Designing a minibinder against a cyclophilin-like protein

A tryptophan, set beside a proline and an isoleucine on a short helix, marked the binding site on this target, a cyclophilin-like domain-containing protein from Enterobacterales. Facing it was a helical minibinder of 64 residues. All structures and outcomes here came from computational prediction, and real binding may differ.

Target sequence: MRTAIRTLFLLMLVFVANVNAGEKTVKIQFNYHGKTVIGSLEDNPASREFLAMLPLTVKMEDYGAVEKVAWLPDKLNKANTLPAIKPATGDIAYYIPWGNLAIFRQDFRHSPGLIKLGRIDEGLAALQQSGSAEVRITRVENQ

Starting binder: MFTDEEIVELFYILADIYQERKKKGKKINKEFLEELAENHPEVYQAIEQTIEEYGDATLEDFAR

The binder's first helix lay across target Leu82, Ile96, Pro97 and Trp98, while its fourth helix and tail reached target Arg109 and Tyr63. Each trial changed the parent sequence, meaning the best binder so far, and only improvements were carried forward.

Trial 1. E5Y/Y18M/K22F changed the first helix, where Glu5 grazed target Asn80, Tyr18 lay against target Trp71 and Trp98, and Lys22 met the same Trp71. The modelled interface deteriorated sharply. The variant had no reliable placement on the target, leaving the cause unclear.

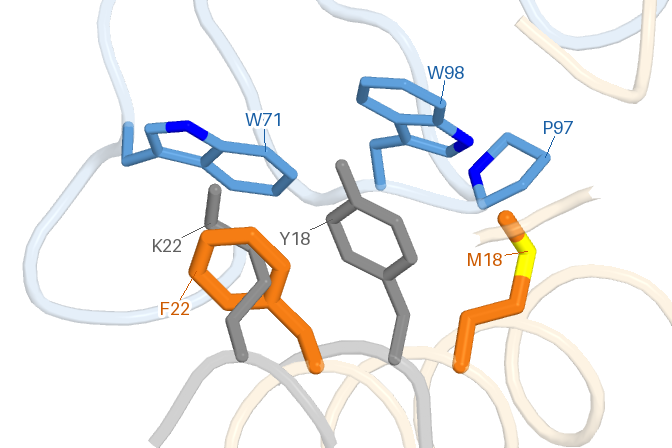
Y18M/K22F near target Trp71, Pro97 and Trp98, with old side chains gray, new ones orange and target residues blue. Only one of the repeated predictions is pictured each time, with dashes for its possible hydrogen bonds; some don't hold up in repeat predictions, and the text doesn't count them.

Trial 2. V8L/L10Q/D56G replaced Val8, nestled against target Ala79, Thr81 and Leu82; Leu10, which had no lasting contact; and Asp56, beside target Arg109. The predicted effect was negative, and the binding position became uncertain. Crowding by leucine or loosening of the fourth helix by glycine may have contributed.

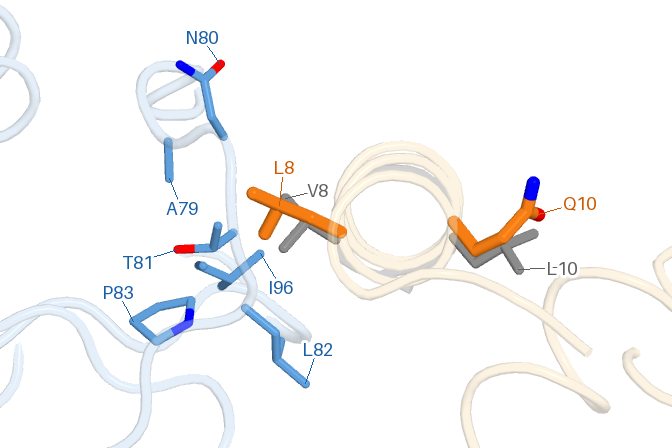
V8L/L10Q with target Ala79, Thr81 and Leu82.

Trial 3. Y12I/A57K changed Ala57, which had no steady partner, and Tyr12, which touched target Asn77 and Ile96 and hydrogen-bonded to the target backbone at Ala79. The pair was expected to hurt badly. No dependable complex emerged, perhaps because isoleucine lacks tyrosine's reach and hydroxyl group.

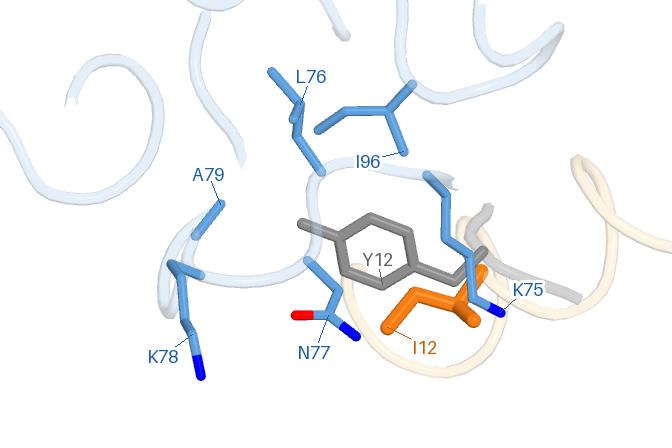
Y12I overlaid on the parent's pose, near target Asn77, Ala79 and Ile96.

Trial 4. F62M/R64K altered the binder's end, where Phe62 rested on target Pro97 and Arg64 leaned on and hydrogen-bonded to target Tyr63. The modelled interaction got much weaker. New contacts could not be assigned, but both changes removed flat groups suited to lying against rings.

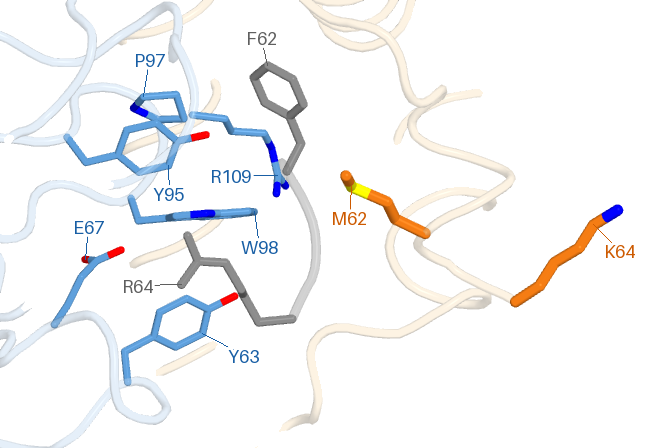
F62M/R64K overlaid on the parent's pose, near target Tyr63 and Pro97.

Trial 5. E5H/D61S replaced Glu5, at the edge of target Asn80, and Asp61, which formed a salt bridge with target Arg109 and bonded through its own backbone to target Tyr95. This was predicted to be strongly deleterious. The binder found no clear position, possibly for want of that charge pair.

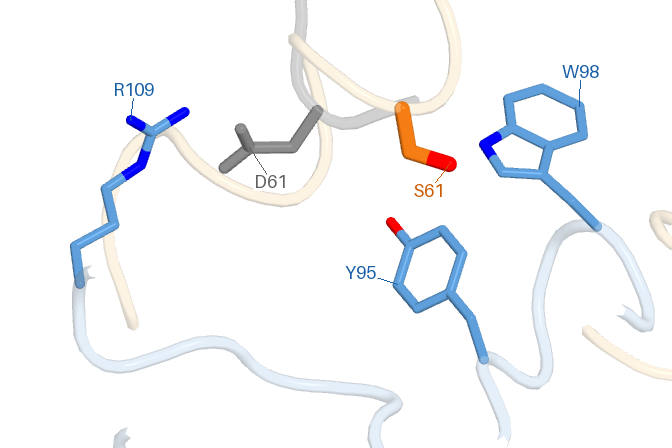
D61S overlaid on the parent's pose, near target Tyr95 and Arg109.

Trial 6. K22D/D56L/A57Y changed Lys22 on target Trp71, Asp56 on target Arg109, and the unengaged Ala57. A large deterioration of the modelled interface followed. Without a trustworthy pose, no contact explained it.

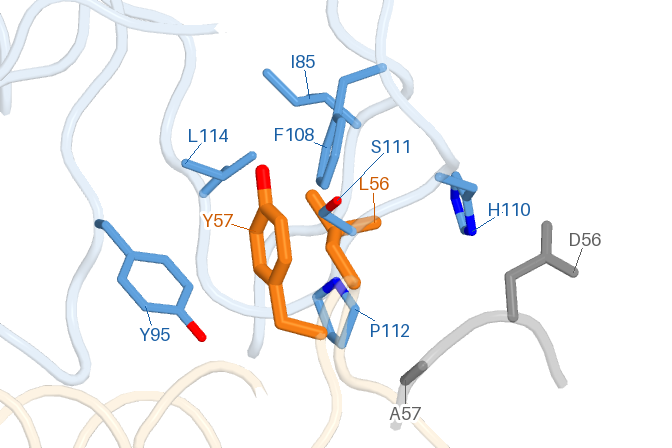
D56L/A57Y overlaid on the parent's pose, near target Tyr95, His110 and Pro112.

Trial 7. D4E/Y18A lengthened Asp4, which touched target Leu82, and removed the Tyr18 ring from target Trp71 and Trp98. The changes were predicted to be neutral, and the parent sequence stayed. Glu4 only brushed the target's Asn80 to Leu82 stretch, Ala18 still met target Trp98, and binder Thr58 gained a hydrogen bond to target Arg109. The ring seemed dispensable, at least in this pairing.

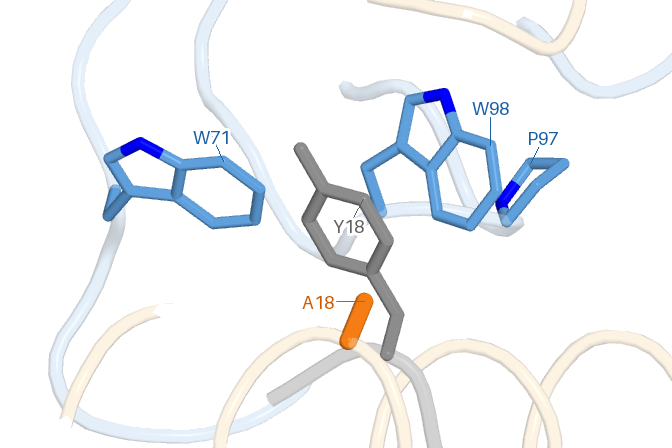
Y18A beside target Trp71, Pro97 and Trp98.

Trial 8. D16L/D61Y replaced the aspartates that formed salt bridges with target Lys75 and Arg109, respectively. The predicted effect was strongly negative. Neither new side chain could balance a positive charge, a likely reason that no convincing complex formed.

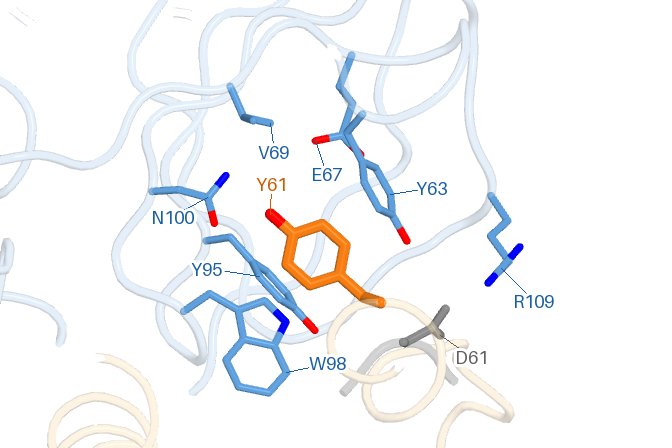
D61Y overlaid on the parent's pose, near target Tyr95, Trp98 and Arg109.

Trial 9. D61K alone reversed the charge of the aspartate paired with target Arg109. The modelled interaction got far weaker, with no settled pose. Lysine probably repelled the arginine, although the serine and tyrosine variants suggested that losing the acid might be enough.

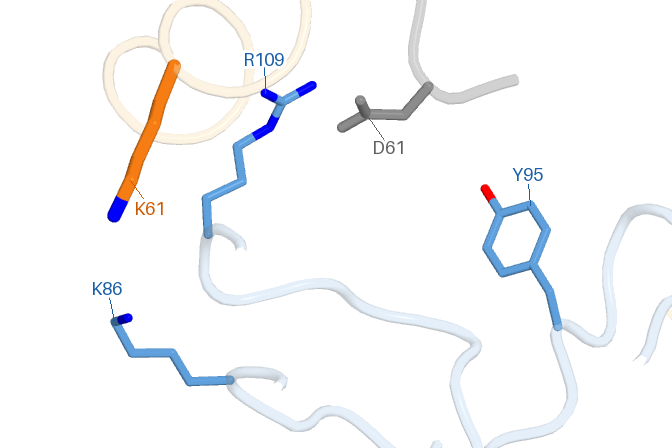
D61K overlaid on the parent's pose, near target Lys86, Tyr95 and Arg109.

Trial 10. F11R/L14R/Y18V changed Phe11 on target Leu82 and Pro97, Leu14 on target Pro97 and Trp98, and Tyr18 on target Trp71 and Trp98. Together they were expected to hurt severely. The binder could not be placed reliably, plausibly because charged arginines are costly to bury against a nonpolar patch.

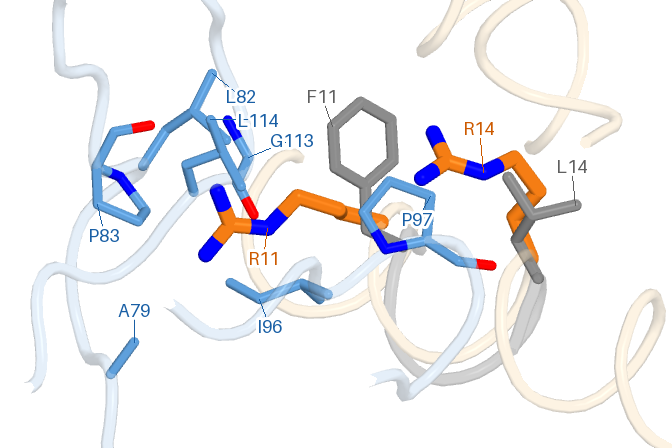
F11R/L14R overlaid on the parent's pose, near target Leu82, Ile96 and Pro97.

Trial 11. V8L/K22L/R64M replaced Val8 at the target's Leu82 loop, Lys22 on target Trp71, and Arg64, hydrogen-bonded to target Tyr63. The modelled interface deteriorated greatly and its geometry became uncertain. Methionine could not reproduce arginine's polar bonding, though any of the changes might have been responsible.

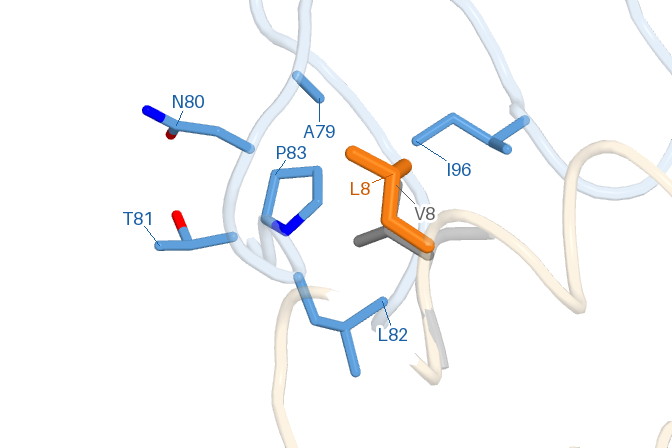
V8L overlaid on the parent's pose, near target Ala79, Thr81 and Leu82.

Trial 12. D16E added one methylene to the aspartate paired with target Lys75. It was predicted to be highly deleterious, and no reliable contacts could be read. Since the charge was unchanged, the salt bridge may have depended on aspartate's shorter reach.

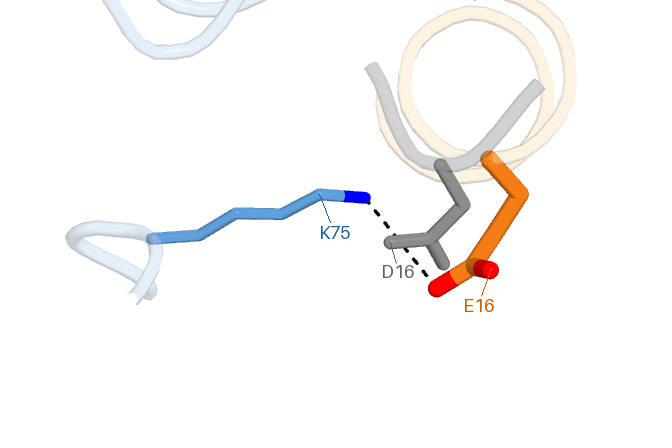
D16E beside target Lys75.

Trial 13. V8L/Y12M changed neighbours on one helix face: Val8 against target Ala79, Thr81 and Leu82, and Tyr12 against target Asn77, Ala79 and Ile96. A strongly negative effect was predicted, with the pose unresolved. As in trial 3, losing tyrosine's ring and hydrogen bond was a plausible cause, though V8L had also appeared only in losing variants.

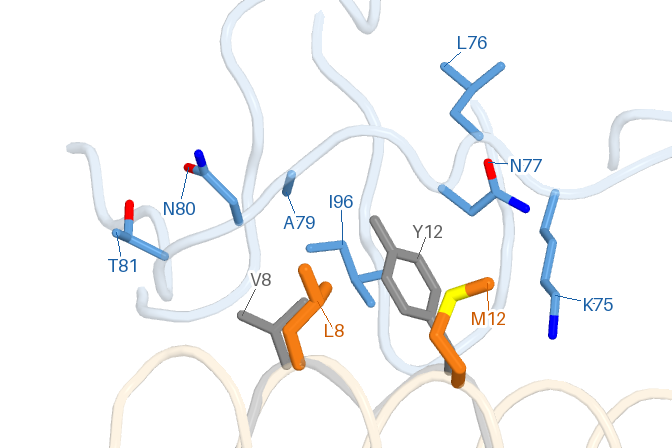
V8L/Y12M overlaid on the parent's pose, near target Asn77, Ala79 and Ile96.

Trial 14. A15V/T58S/A63K changed Ala15, which shared a backbone hydrogen bond with target Pro97, along with Thr58 and Ala63, which skimmed target Arg109 and Trp98, respectively. The modelled interaction became much weaker. No clear arrangement emerged, but branched valine may have been too bulky where the backbones met.

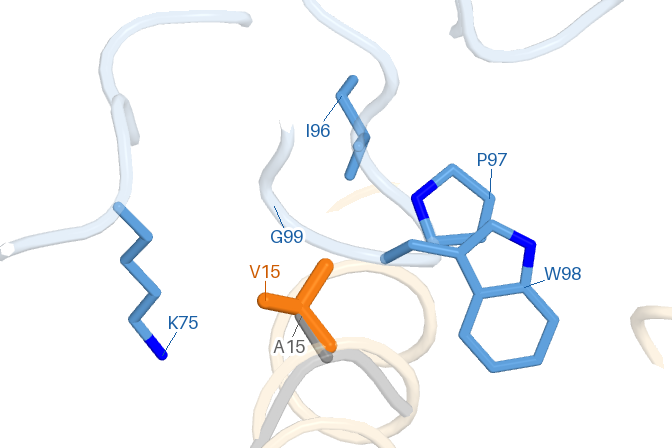
A15V overlaid on the parent's pose, near target Ile96, Pro97 and Trp98.

Trial 15. T58W replaced the fourth-helix threonine that lightly touched target Arg109. The modelled interface improved, and this became the parent sequence. Trp58 lay against target Pro112 and hydrogen-bonded to its backbone and to target Tyr95. Binder Ala57 gained contact with target Arg109, and binder Phe62 with target Trp98, while binder Asp61 lost its backbone bond to target Tyr95. The large indole probably bridged a gap that threonine could not, supplying both a nonpolar face and a hydrogen bond donor.

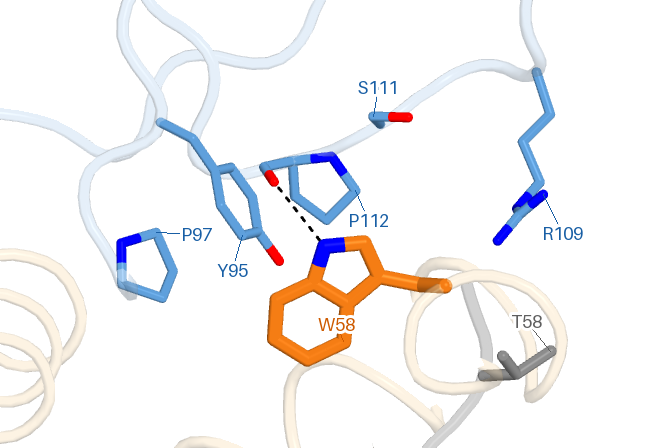
T58W among target Tyr95, Arg109 and Pro112.

Trial 16. A15S/E53K changed Ala15, backbone-bonded to target Pro97, and Glu53, a third-helix residue without a regular target partner. The pair was predicted to be beneficial and was kept. Ser15 preserved the backbone bond, Lys53 made no steady contact, and binder Arg64 regained a hydrogen bond to target Tyr63. Serine was apparently small enough to fit, but the contacts did not reveal which change helped.

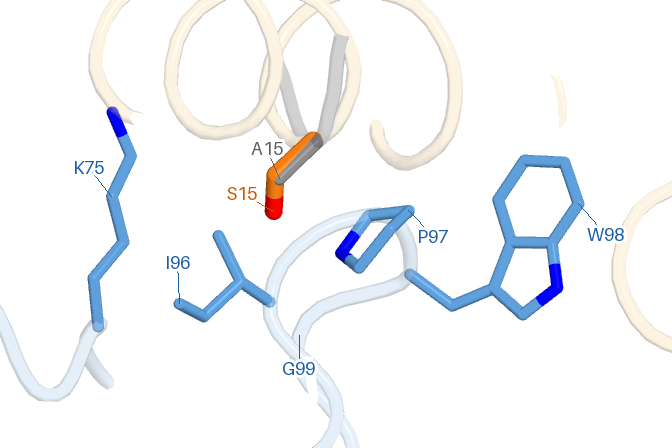
A15S beside target Ile96, Pro97 and Trp98.

Trial 17. F11W/L33F/A57Q replaced Phe11 on target Leu82 and Pro97; Leu33, which had no steady target contact; and Ala57, which touched target Arg109 and bonded to it through its own backbone. The modelled interaction got stronger, giving a new parent sequence. Trp11 kept the old partners and added target Ile96, Pro112 and Gly113. Phe33 stayed unengaged, and Gln57 touched target Arg109 without the bond. Elsewhere, binder Ser15 settled against target Pro97 and Trp98 and binder Gln19 against target Trp71, while binder Phe32 and Thr50 lost contacts and binder Tyr12 lost a backbone bond. The larger ring at position 11 probably filled the space better, though it was not tested alone.

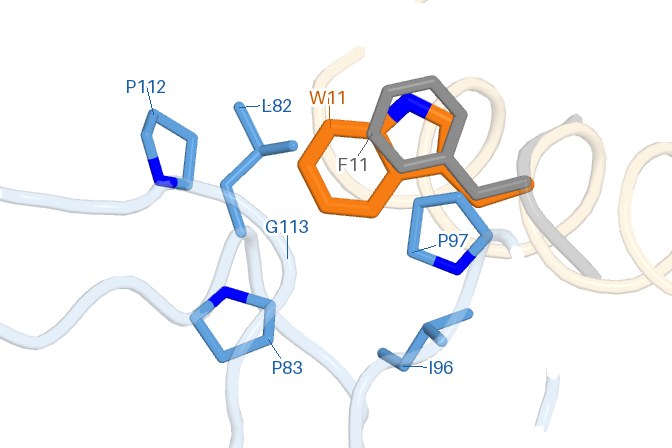
F11W among target Leu82, Ile96, Pro97, Pro112 and Gly113.

Trial 18. I7L/W11F changed Ile7, on target Leu82, and Trp11, which spanned target Leu82, Ile96, Pro97, Pro112 and Gly113. The predicted effect was strongly negative, so the parent sequence stood. Leu7 still met target Leu82, but Phe11 fell short of target Ile96 and Pro112, and contacts shifted along the first helix. This supported a role for tryptophan's size, without excluding a cost from I7L.

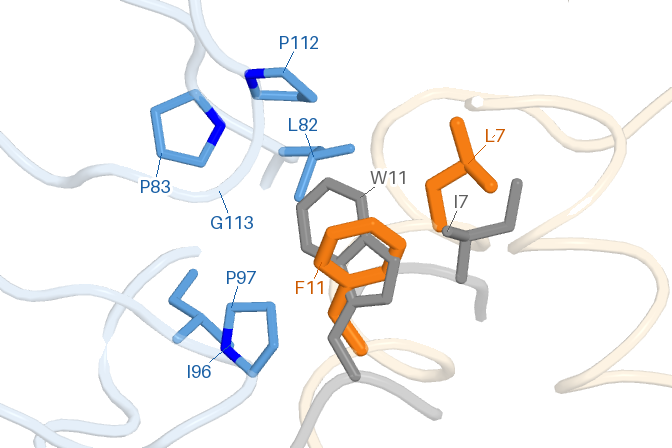
I7L/W11F near target Leu82, Ile96, Pro97 and Pro112.

The best design came from trial 17 and carried F11W/A15S/L33F/E53K/A57Q/T58W. Its interface was confidently modelled and predicted to be far better than the starting one.

Final binder: MFTDEEIVELWYILSDIYQERKKKGKKINKEFFEELAENHPEVYQAIEQTIEKYGDQWLEDFAR

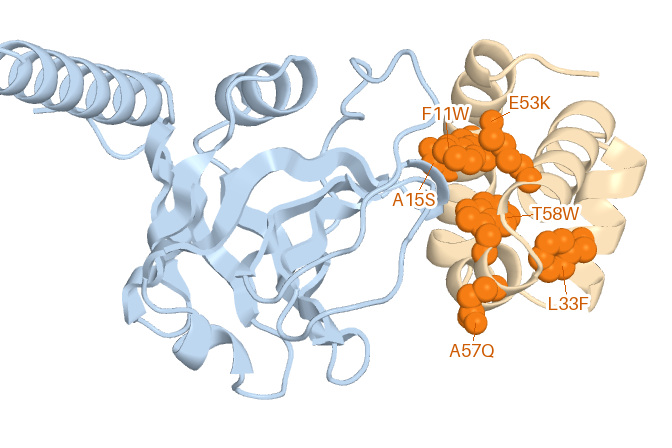
The final complex, with the target pale blue, the binder pale orange and side chains that differ from the start as orange spheres.

Overall, the predictions favored large aromatic side chains around the target's prolines: binder Trp11 between target Leu82, Pro97 and Pro112, binder Trp58 on target Pro112, and binder Phe62 on target Pro97 and Trp98. On the binder's first helix, they also favored a compact valine at 8, a small residue at 15, and a tyrosine at 12, which in the final model hydrogen-bonded to the backbone of target Leu76. Salt bridges flanked this core, joining binder Asp16, Asp61 and Arg64 to target Lys75, Arg109 and Glu67, respectively.

The clearest changes to avoid, each predicted to hurt on its own, were lengthening binder Asp16 and reversing the charge of binder Asp61. Combined changes argued more tentatively against arginines at binder positions 11 and 14, extra nonpolar bulk at 8 or 15, and replacing binder Tyr12, Phe62 or Arg64.